# Shaping a nanobody against ImpM

The starting design is a nanobody that rests its three binding loops, CDR1, CDR2 and CDR3, against ImpM, a type VI secretion system protein from Sphingomonas.

Target sequence: MSGTAFLFGKLPSRGEFTSRGLPSAERLHWDAWCCAVMAEGAARLGNGFETAFDATPPWRFGLSLADGSWQAGCIAPACDSHGRRFPLVLGRKGIGTPAPLFLAGLAAAMADVMDTAFAPALDLDAFLPACAARVADPAAPAPQMTDWRHDWIGR

Starting nanobody: QVQLQESGGGLVQAGGSLRLSCTTSGLTSRVLAISWFRQAPGEEREFVGAIYLPLGITDYADSVKGRFTISRDNAKNTFYLQMNSLKTEDTAVYYCAAEVLRLSRTSRFYSYWGQGTQVTVSS

In silico complex, binder last:
Amino acid sequence: MSGTAFLFGKLPSRGEFTSRGLPSAERLHWDAWCCAVMAEGAARLGNGFETAFDATPPWRFGLSLADGSWQAGCIAPACDSHGRRFPLVLGRKGIGTPAPLFLAGLAAAMADVMDTAFAPALDLDAFLPACAARVADPAAPAPQMTDWRHDWIGR
Amino acid sequence: QVQLQESGGGLVQAGGSLRLSCTTSGLTSRVLAISWFRQAPGEEREFVGAIYLPLGITDYADSVKGRFTISRDNAKNTFYLQMNSLKTEDTAVYYCAAEVLRLSRTSRFYSYWGQGTQVTVSS
């Protein structure tokens, strides 16, 4: 139930999308989710979108998926080295149906270290094993996202 | 905001050791890394190594790998650069810097610098 760590999205230290620890299907699903979130925000917020995106608080997620897997982590606003806005996702994933408190605790553990991913010159191949070693926070509050939803920006 | 002050520099013989300290105040969760840089006269500032917070992951320039170690005092906001097997080419002013996520994750990061401490390695 401890699971492996993954990262997907944009980082200001990089010029391209970054993905670690996600098989192709899961990466495509997260990409589609992120694109839908950006489109929802742009449609709703119009000229205010960029300011609202930049100010959007990170969300913790804890997902029990239909295929018998789970994912728990944190989503934050980010950009690439060219300033192009897109979320960053940092999470843990595994097989089974863990208790909701376990998912909440792992999501909090990812949220606690998420900003380290933004450090210049960070070696992601050292970072992700350290993320995978994090212990679930037993006192964590419920994640903001326990099922797929697209209304994160500006909230 | 974070403030940094280096200390512990001095004169040391080649092959010797020296430990530098970076004393910090105002560390917040927005401080992503404490880095060490060095600058010899007439040269550009060179990355030496960093410790990434809060996880404590370290990384080093190839020129110092295996000889230098960065650590943190758990009870204090002090970071150390332990320099072993010193060479004359390690002679420089050494700086510590904080890399800070200041306004948002889509803004530029800021570096806050100490004043530097001189290390001189004699043959």

Residues are numbered sequentially along each chain, not by an antibody scheme. In the binder's CDR2, Pro54, Leu55 and Ile57 cover a hydrophobic helical patch formed by the target's Val113, Ala126, Phe127 and Ala130. CDR1 meets the target around Phe118, while CDR3 reaches from there to the target's Asp54 and the strand that begins at Pro77. All structures and outcomes here are model predictions, so experiments might tell a different story. Each variant is made from, and compared with, the best design so far, called the incumbent.

## Around the target's Asp115 and Pro120

What happens with L53A/P54D/R105E, which trims one CDR2 side chain and puts acids into CDR2 and CDR3? The result is a large predicted loss. In the incumbent, Leu53 hydrogen-bonds through its backbone to the target's Thr116, and Pro54 rests on the target's Val113. The binder's Arg105 lies against the target's Pro58, Pro77 and Phe118 and forms a salt bridge with Asp115. The variant cannot be placed reliably. Repulsion between the new acids and Asp115 is plausible, although no single mutation can be blamed.

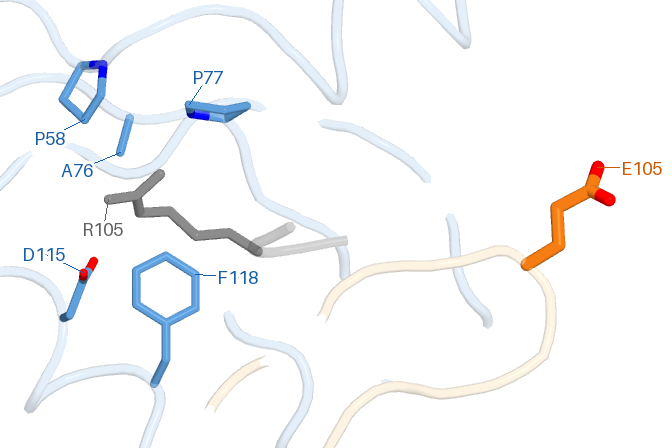
R105E, overlaid on the incumbent's pose near target Pro58, Pro77, Asp115 and Phe118, with the old side chain gray, the new one orange and target residues blue. The close-ups each come from a single predicted structure, whose polar contacts are dashed; some don't hold up in repeat predictions, and the text doesn't count them.

Does it matter if E99D shortens a CDR3 acid by one carbon? Predicted affinity decreases sharply. The binder's Glu99 only grazes the target's Pro120, yet with aspartate no convincing complex forms. The charge is unchanged, and so light a contact does not explain the result.

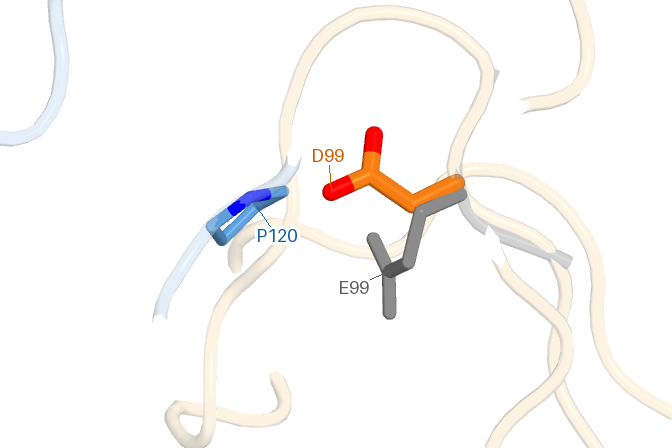
E99D, overlaid on the incumbent's pose beside target Pro120.

How does L53S/P54R/R105W fare, with serine and arginine in CDR2 and a broad aromatic ring in CDR3? It is predicted to weaken binding greatly, and the binder's position becomes uncertain. Tryptophan cannot reproduce the salt bridge to the target's Asp115, and a long, charged arginine replaces the compact proline on the target's Val113. Either could matter, as could the removal of the binder's Leu53.

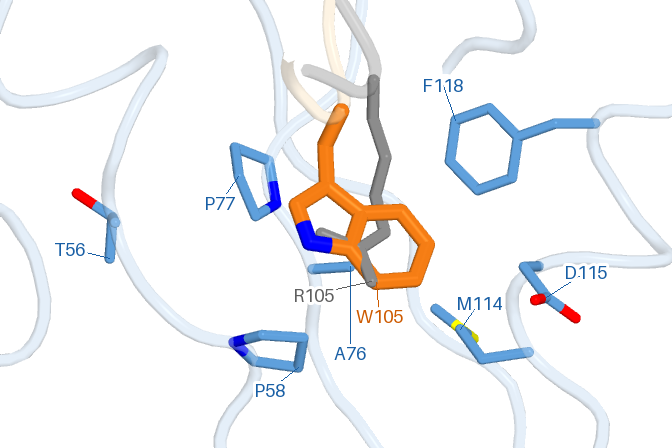
R105W among target Pro58, Pro77, Met114, Asp115 and Phe118.

What if Y52I exchanges an aromatic CDR2 residue for an aliphatic one? The modelled interaction gets much weaker. The binder's Tyr52 lies against the target's Ala119 and Leu122 and hydrogen-bonds to the backbone of Pro120, whereas the variant has no dependable placement. Isoleucine lacks the hydroxyl and branches close to the backbone, and this variant alone cannot say which difference counts.

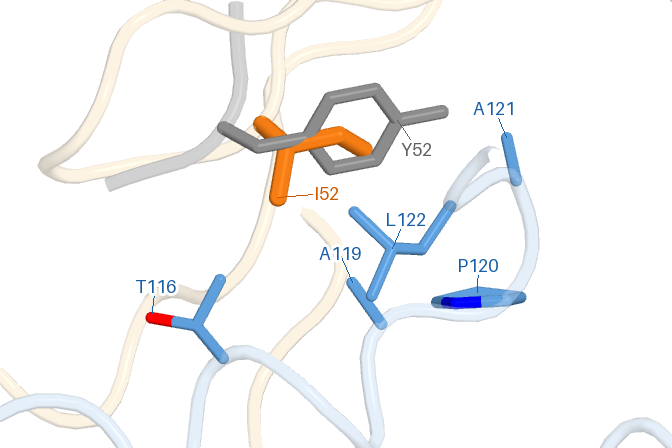
Y52I beside target Thr116, Ala119, Pro120 and Leu122.

What comes of changing all three loops with L32F/Y52G/S104A? A large predicted loss follows, with no well-defined complex. In the incumbent, Leu32 of CDR1 fits against the target's Asp115, Phe118 and Ala119, and Ser104 of CDR3 touches the target's Asp54. Phenylalanine may crowd the first site, and glycine in place of Tyr52 may loosen CDR2, but these effects cannot be separated.

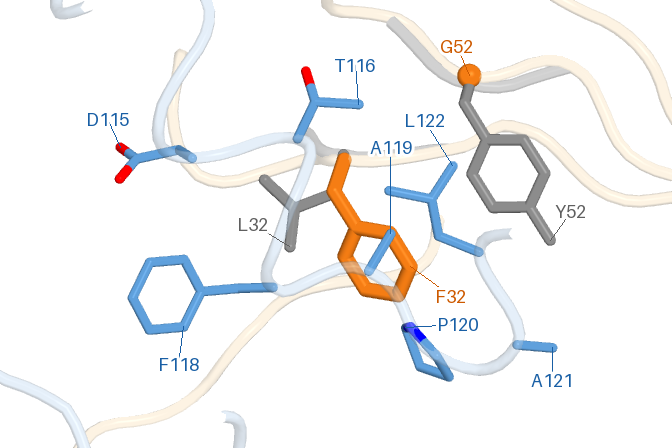
L32F and Y52G, overlaid on the incumbent's pose near target Asp115, Phe118, Ala119, Pro120 and Leu122.

## The helical patch and the loop beside it

How does the binder respond to L55G/D59G/F109V, which removes two CDR2 side chains and shrinks one in CDR3? Predicted affinity decreases. Leu55 covers the target's Val113, Phe127 and Ala130, while glycine merely brushes Val113 and Arg134. The binder's position 59 loses its light touch on the target's Ala121, and Val109 meets the target's Pro120 instead of Phe118.

Nearby, the binder's Leu53 gives up its hydrogen bond, and Pro54 and Ile57 lose packing. New contacts from the binder's Tyr52 and Glu99 apparently do not compensate. The pattern suggests that CDR2 has loosened from the hydrophobic patch.

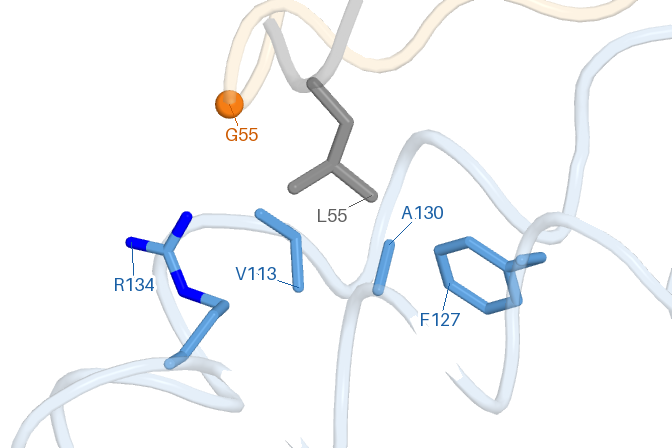
L55G facing target Val113, Phe127, Ala130 and Arg134.

And if Y52E/L53K/L55W brings two charges and a larger ring into CDR2? The modelled interaction becomes far weaker, and no trustworthy arrangement emerges. Glutamate puts a charge where tyrosine meets the target's nonpolar Ala119 and Leu122, and tryptophan may be too large for leucine's place by the target's Val113 and Phe127. Both remain inferences, since the mutations arrive together.

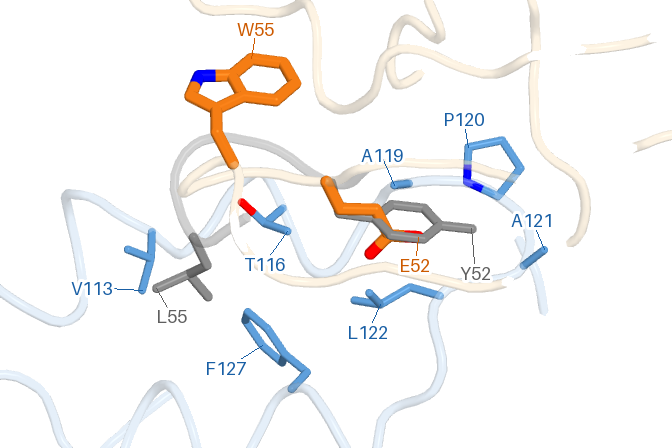
Y52E and L55W, overlaid on the incumbent's pose near target Val113, Ala119, Pro120, Leu122 and Phe127.

What does L32G do on its own in CDR1? It is predicted to weaken binding severely, leaving the binder without a clear position. Glycine has no side chain to fill leucine's space against the target's Asp115, Phe118 and Ala119, and it may also make the loop more flexible. Some nonpolar bulk seems necessary here.

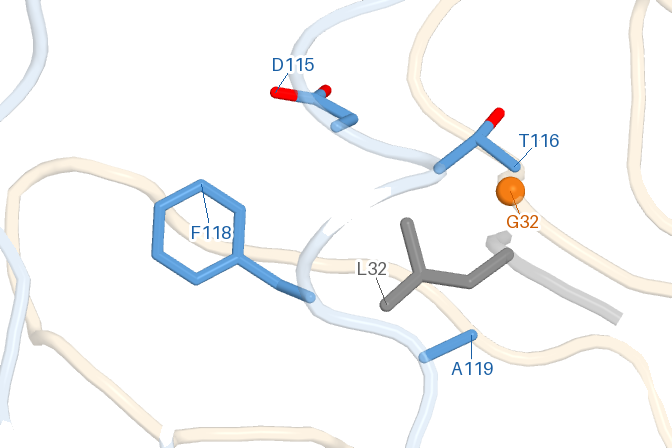
L32G next to target Asp115, Thr116, Phe118 and Ala119.

What does Y52A do on its own in CDR2? It brings a predicted gain, and this variant becomes the incumbent. Alanine gives up tyrosine's packing and hydrogen bond and only skims the target's Thr116, Ala119, Ala121 and Leu122. However, the binder's Pro54 now presses on Thr116, the backbone of Leu55 hydrogen-bonds to that same residue, and framework Phe47 reaches the target's Ala121. Some packing by the binder's Ile57, Leu101 and Phe109 is lost.

A small side chain probably lets CDR2 settle more closely around Thr116. Since tyrosine's hydrogen bond is dispensable, the loss with isoleucine more likely reflects its branched shape.

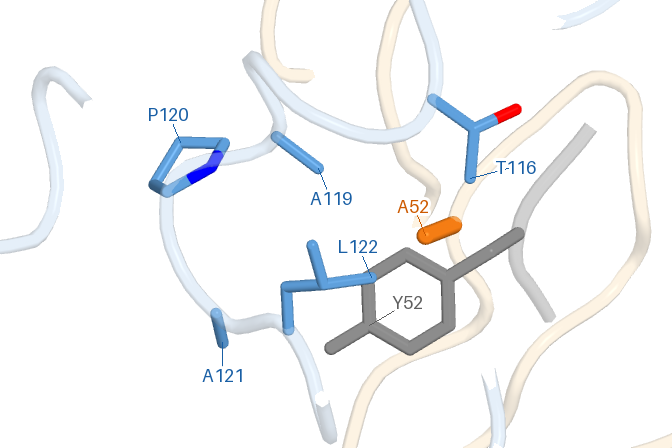
Y52A beside target Thr116, Ala119, Pro120, Ala121 and Leu122.

## The target's strand and the surroundings of Phe118

Where does L32V/L101R/T106K lead, with a shorter CDR1 side chain and two positive charges in CDR3? Predicted affinity increases, so these mutations join Y52A in the incumbent. Val32 keeps leucine's contacts with the target's Asp115, Phe118 and Ala119. Where Leu101 has no stable contact, Arg101 hydrogen-bonds to the backbone of the target's Pro77 and lies against Phe118, a role that suits its long stem and polar tip.

Lys106 gives up threonine's contacts with the target's Phe53, Asp54, Ala78 and Cys79, including the hydrogen bond to Asp54. The binder's Leu103 moves onto the target's Asp54 and Pro77, while the binder's Arg105 loses its salt bridge and its hold on Phe118. CDR3 appears to rearrange, and the credit belongs to the set as a whole.

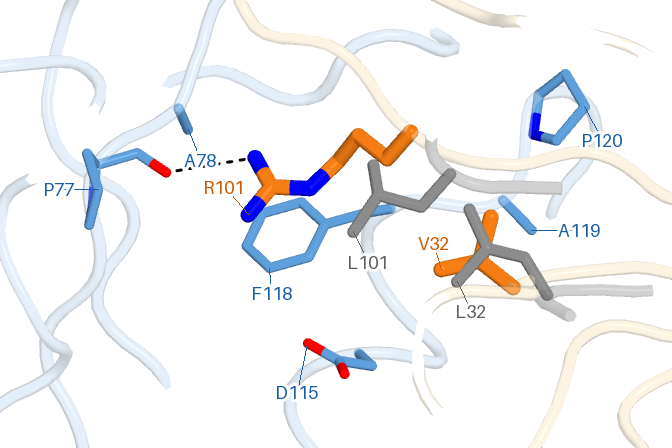
L32V and L101R near target Pro77, Ala78, Asp115, Phe118 and Ala119.

What if P54I/R101F/R105A swaps the CDR2 proline and two CDR3 arginines for nonpolar residues? There is a large predicted loss, and the complex is no longer well defined. Phenylalanine cannot make the side-chain hydrogen bond that arginine can offer the target's Pro77, and isoleucine lacks the ring with which proline fits the target's Val113, Asp115 and Thr116. The binder's Arg105 now only grazes the target's Gly83, so the other two mutations are likelier causes.

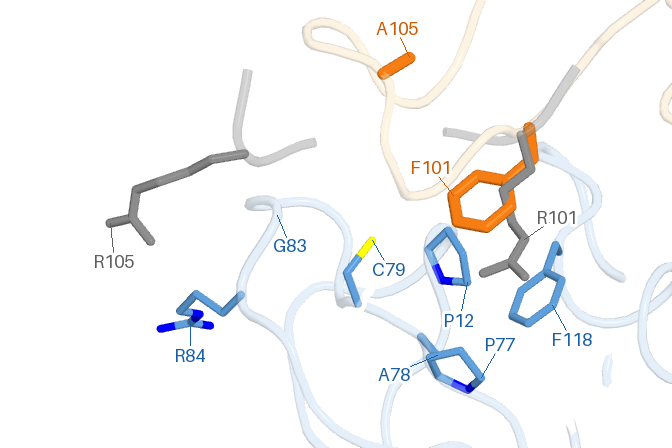
R101F and R105A near target Pro12, Pro77, Cys79, Gly83 and Phe118.

How does P54K, a single added charge in CDR2, turn out? The modelled interaction gets much weaker. Lysine might seem suited to the target's nearby Asp112 and Asp115, but the variant finds no reliable fit. Proline's compact packing on this helix, or its stiffening of the loop, is probably worth more than a possible salt bridge.

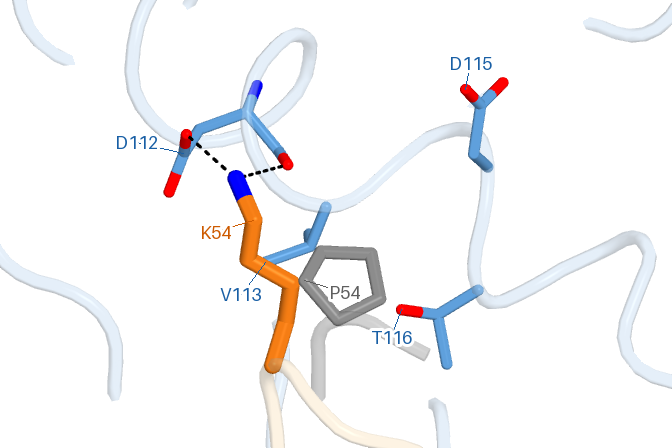
P54K by target Asp112, Val113, Asp115 and Thr116.

What follows when F109L replaces a CDR3 ring with a branched hydrophobic chain? Predicted affinity decreases steeply. In the current incumbent, Phe109 spans the target's Pro12, Phe118, Ala119 and Pro120, of which leucine retains only Pro120. The binder's Arg101 gains a salt bridge to the target's Asp115, while Ile57 and Asp59 part from the target's Thr116 and Asp123, respectively. Even a new salt bridge and the separation of two acids seem unable to replace the ring's broad packing.

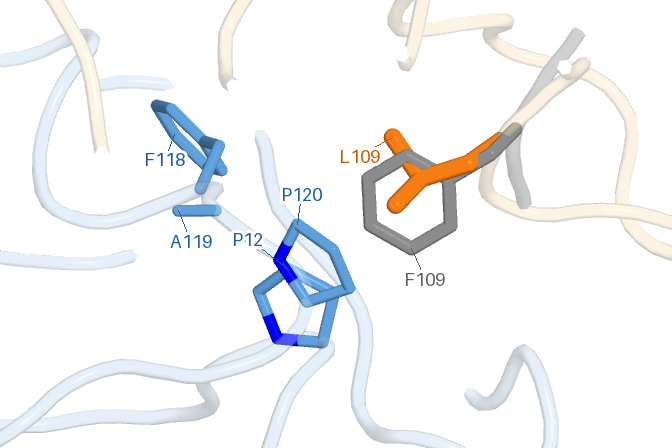
F109L among target Pro12, Phe118, Ala119 and Pro120.

Does the picture change with L55F/R108P/F109L, which adds a CDR2 ring and a CDR3 proline to that mutation? This too is predicted to weaken binding greatly, and the binder's placement is unresolved. The incumbent's Arg108 lies along the target's Cys79 and Ser81 and hydrogen-bonds to the Ser81 backbone, which proline cannot do. Phenylalanine may also fit poorly in leucine's place against the target's Val113, Thr116 and Phe127. Because F109L alone is so costly, the effects of the other two remain unknown.

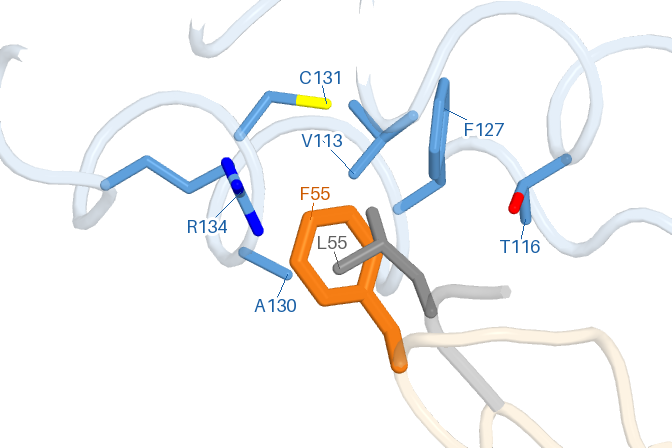
L55F facing target Val113, Thr116, Phe127, Ala130 and Cys131.

## CDR2 around the target's Thr116

What is the effect of trimming a CDR2 leucine with L53A alone? It brings a large predicted loss, with no credible bound arrangement. The binder's Leu53 hydrogen-bonds to the target's Thr116 through its backbone, which alanine also has, so the contacts do not explain the outcome. The side chain may help hold the loop in shape.

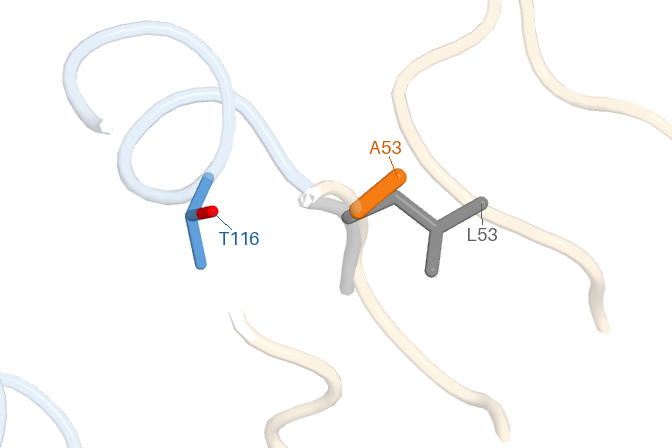
L53A beside target Thr116.

What about I57Y, which places a larger, more polar side chain in CDR2? The modelled interaction gets far weaker. The binder's Ile57 nestles among the target's Thr116, Leu122, Asp123, Ala126 and Phe127, whereas the tyrosine variant cannot be positioned with confidence. Its long, flat ring probably does not fit that space.

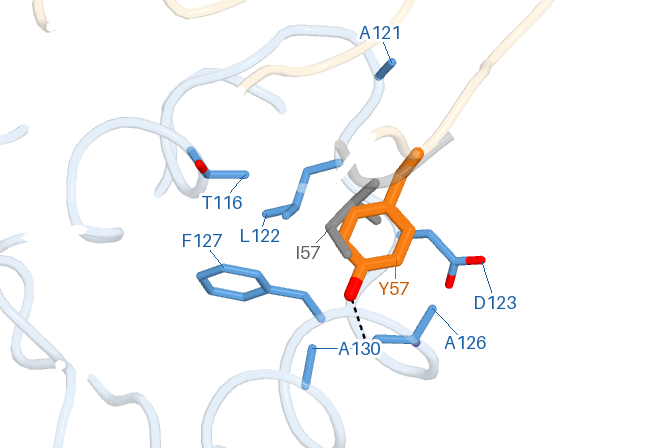
I57Y among target Thr116, Leu122, Asp123, Ala126 and Phe127.

## The whole interface

The best design overall carries L32V/Y52A/L101R/T106K. Its interface is confidently modelled, and its predicted affinity is higher than that of the start.

Final nanobody: QVQLQESGGGLVQAGGSLRLSCTTSGLTSRVVAISWFRQAPGEEREFVGAIALPLGITDYADSVKGRFTISRDNAKNTFYLQMNSLKTEDTAVYYCAAEVRRLSRKSRFYSYWGQGTQVTVSS

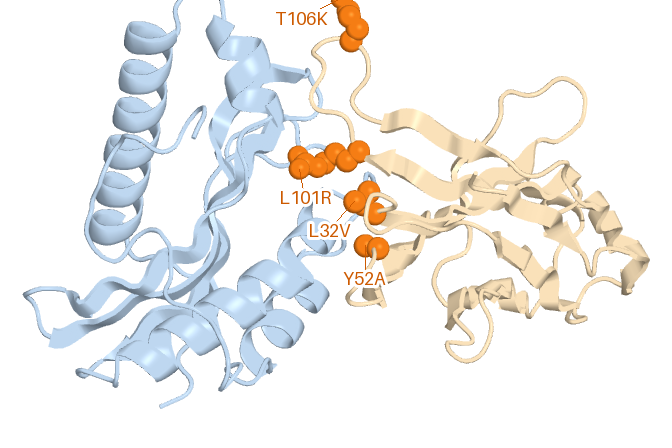
The final complex, with the target pale blue, the binder pale orange and the side chains that differ from the start as orange spheres.

The predictions favor a binder whose CDR2 sits close to the target's Thr116, with backbone hydrogen bonds from Leu53 and Leu55. That arrangement goes with a small alanine at binder position 52, a rigid proline at 54, and aliphatic side chains at 53, 55 and 57, the latter two covering the helical patch. Around the target's Phe118, they favor a medium-sized hydrophobic residue at binder position 32 and an aromatic ring at 109, with Glu99 retained beside the target's Pro120. Along the target's strand and the adjoining loop, the binder's Arg101 and Arg108 hydrogen-bond to the target backbone while Leu103 adds packing, though none of these is tested alone.

The predictions argue against glycine at binder position 32, isoleucine at 52, lysine at 54 and tyrosine at 57, and against shortening the side chains at 53, 99 or 109. On this surface, they tend to favor close nonpolar fit and hydrogen bonds involving the backbone over added salt bridges.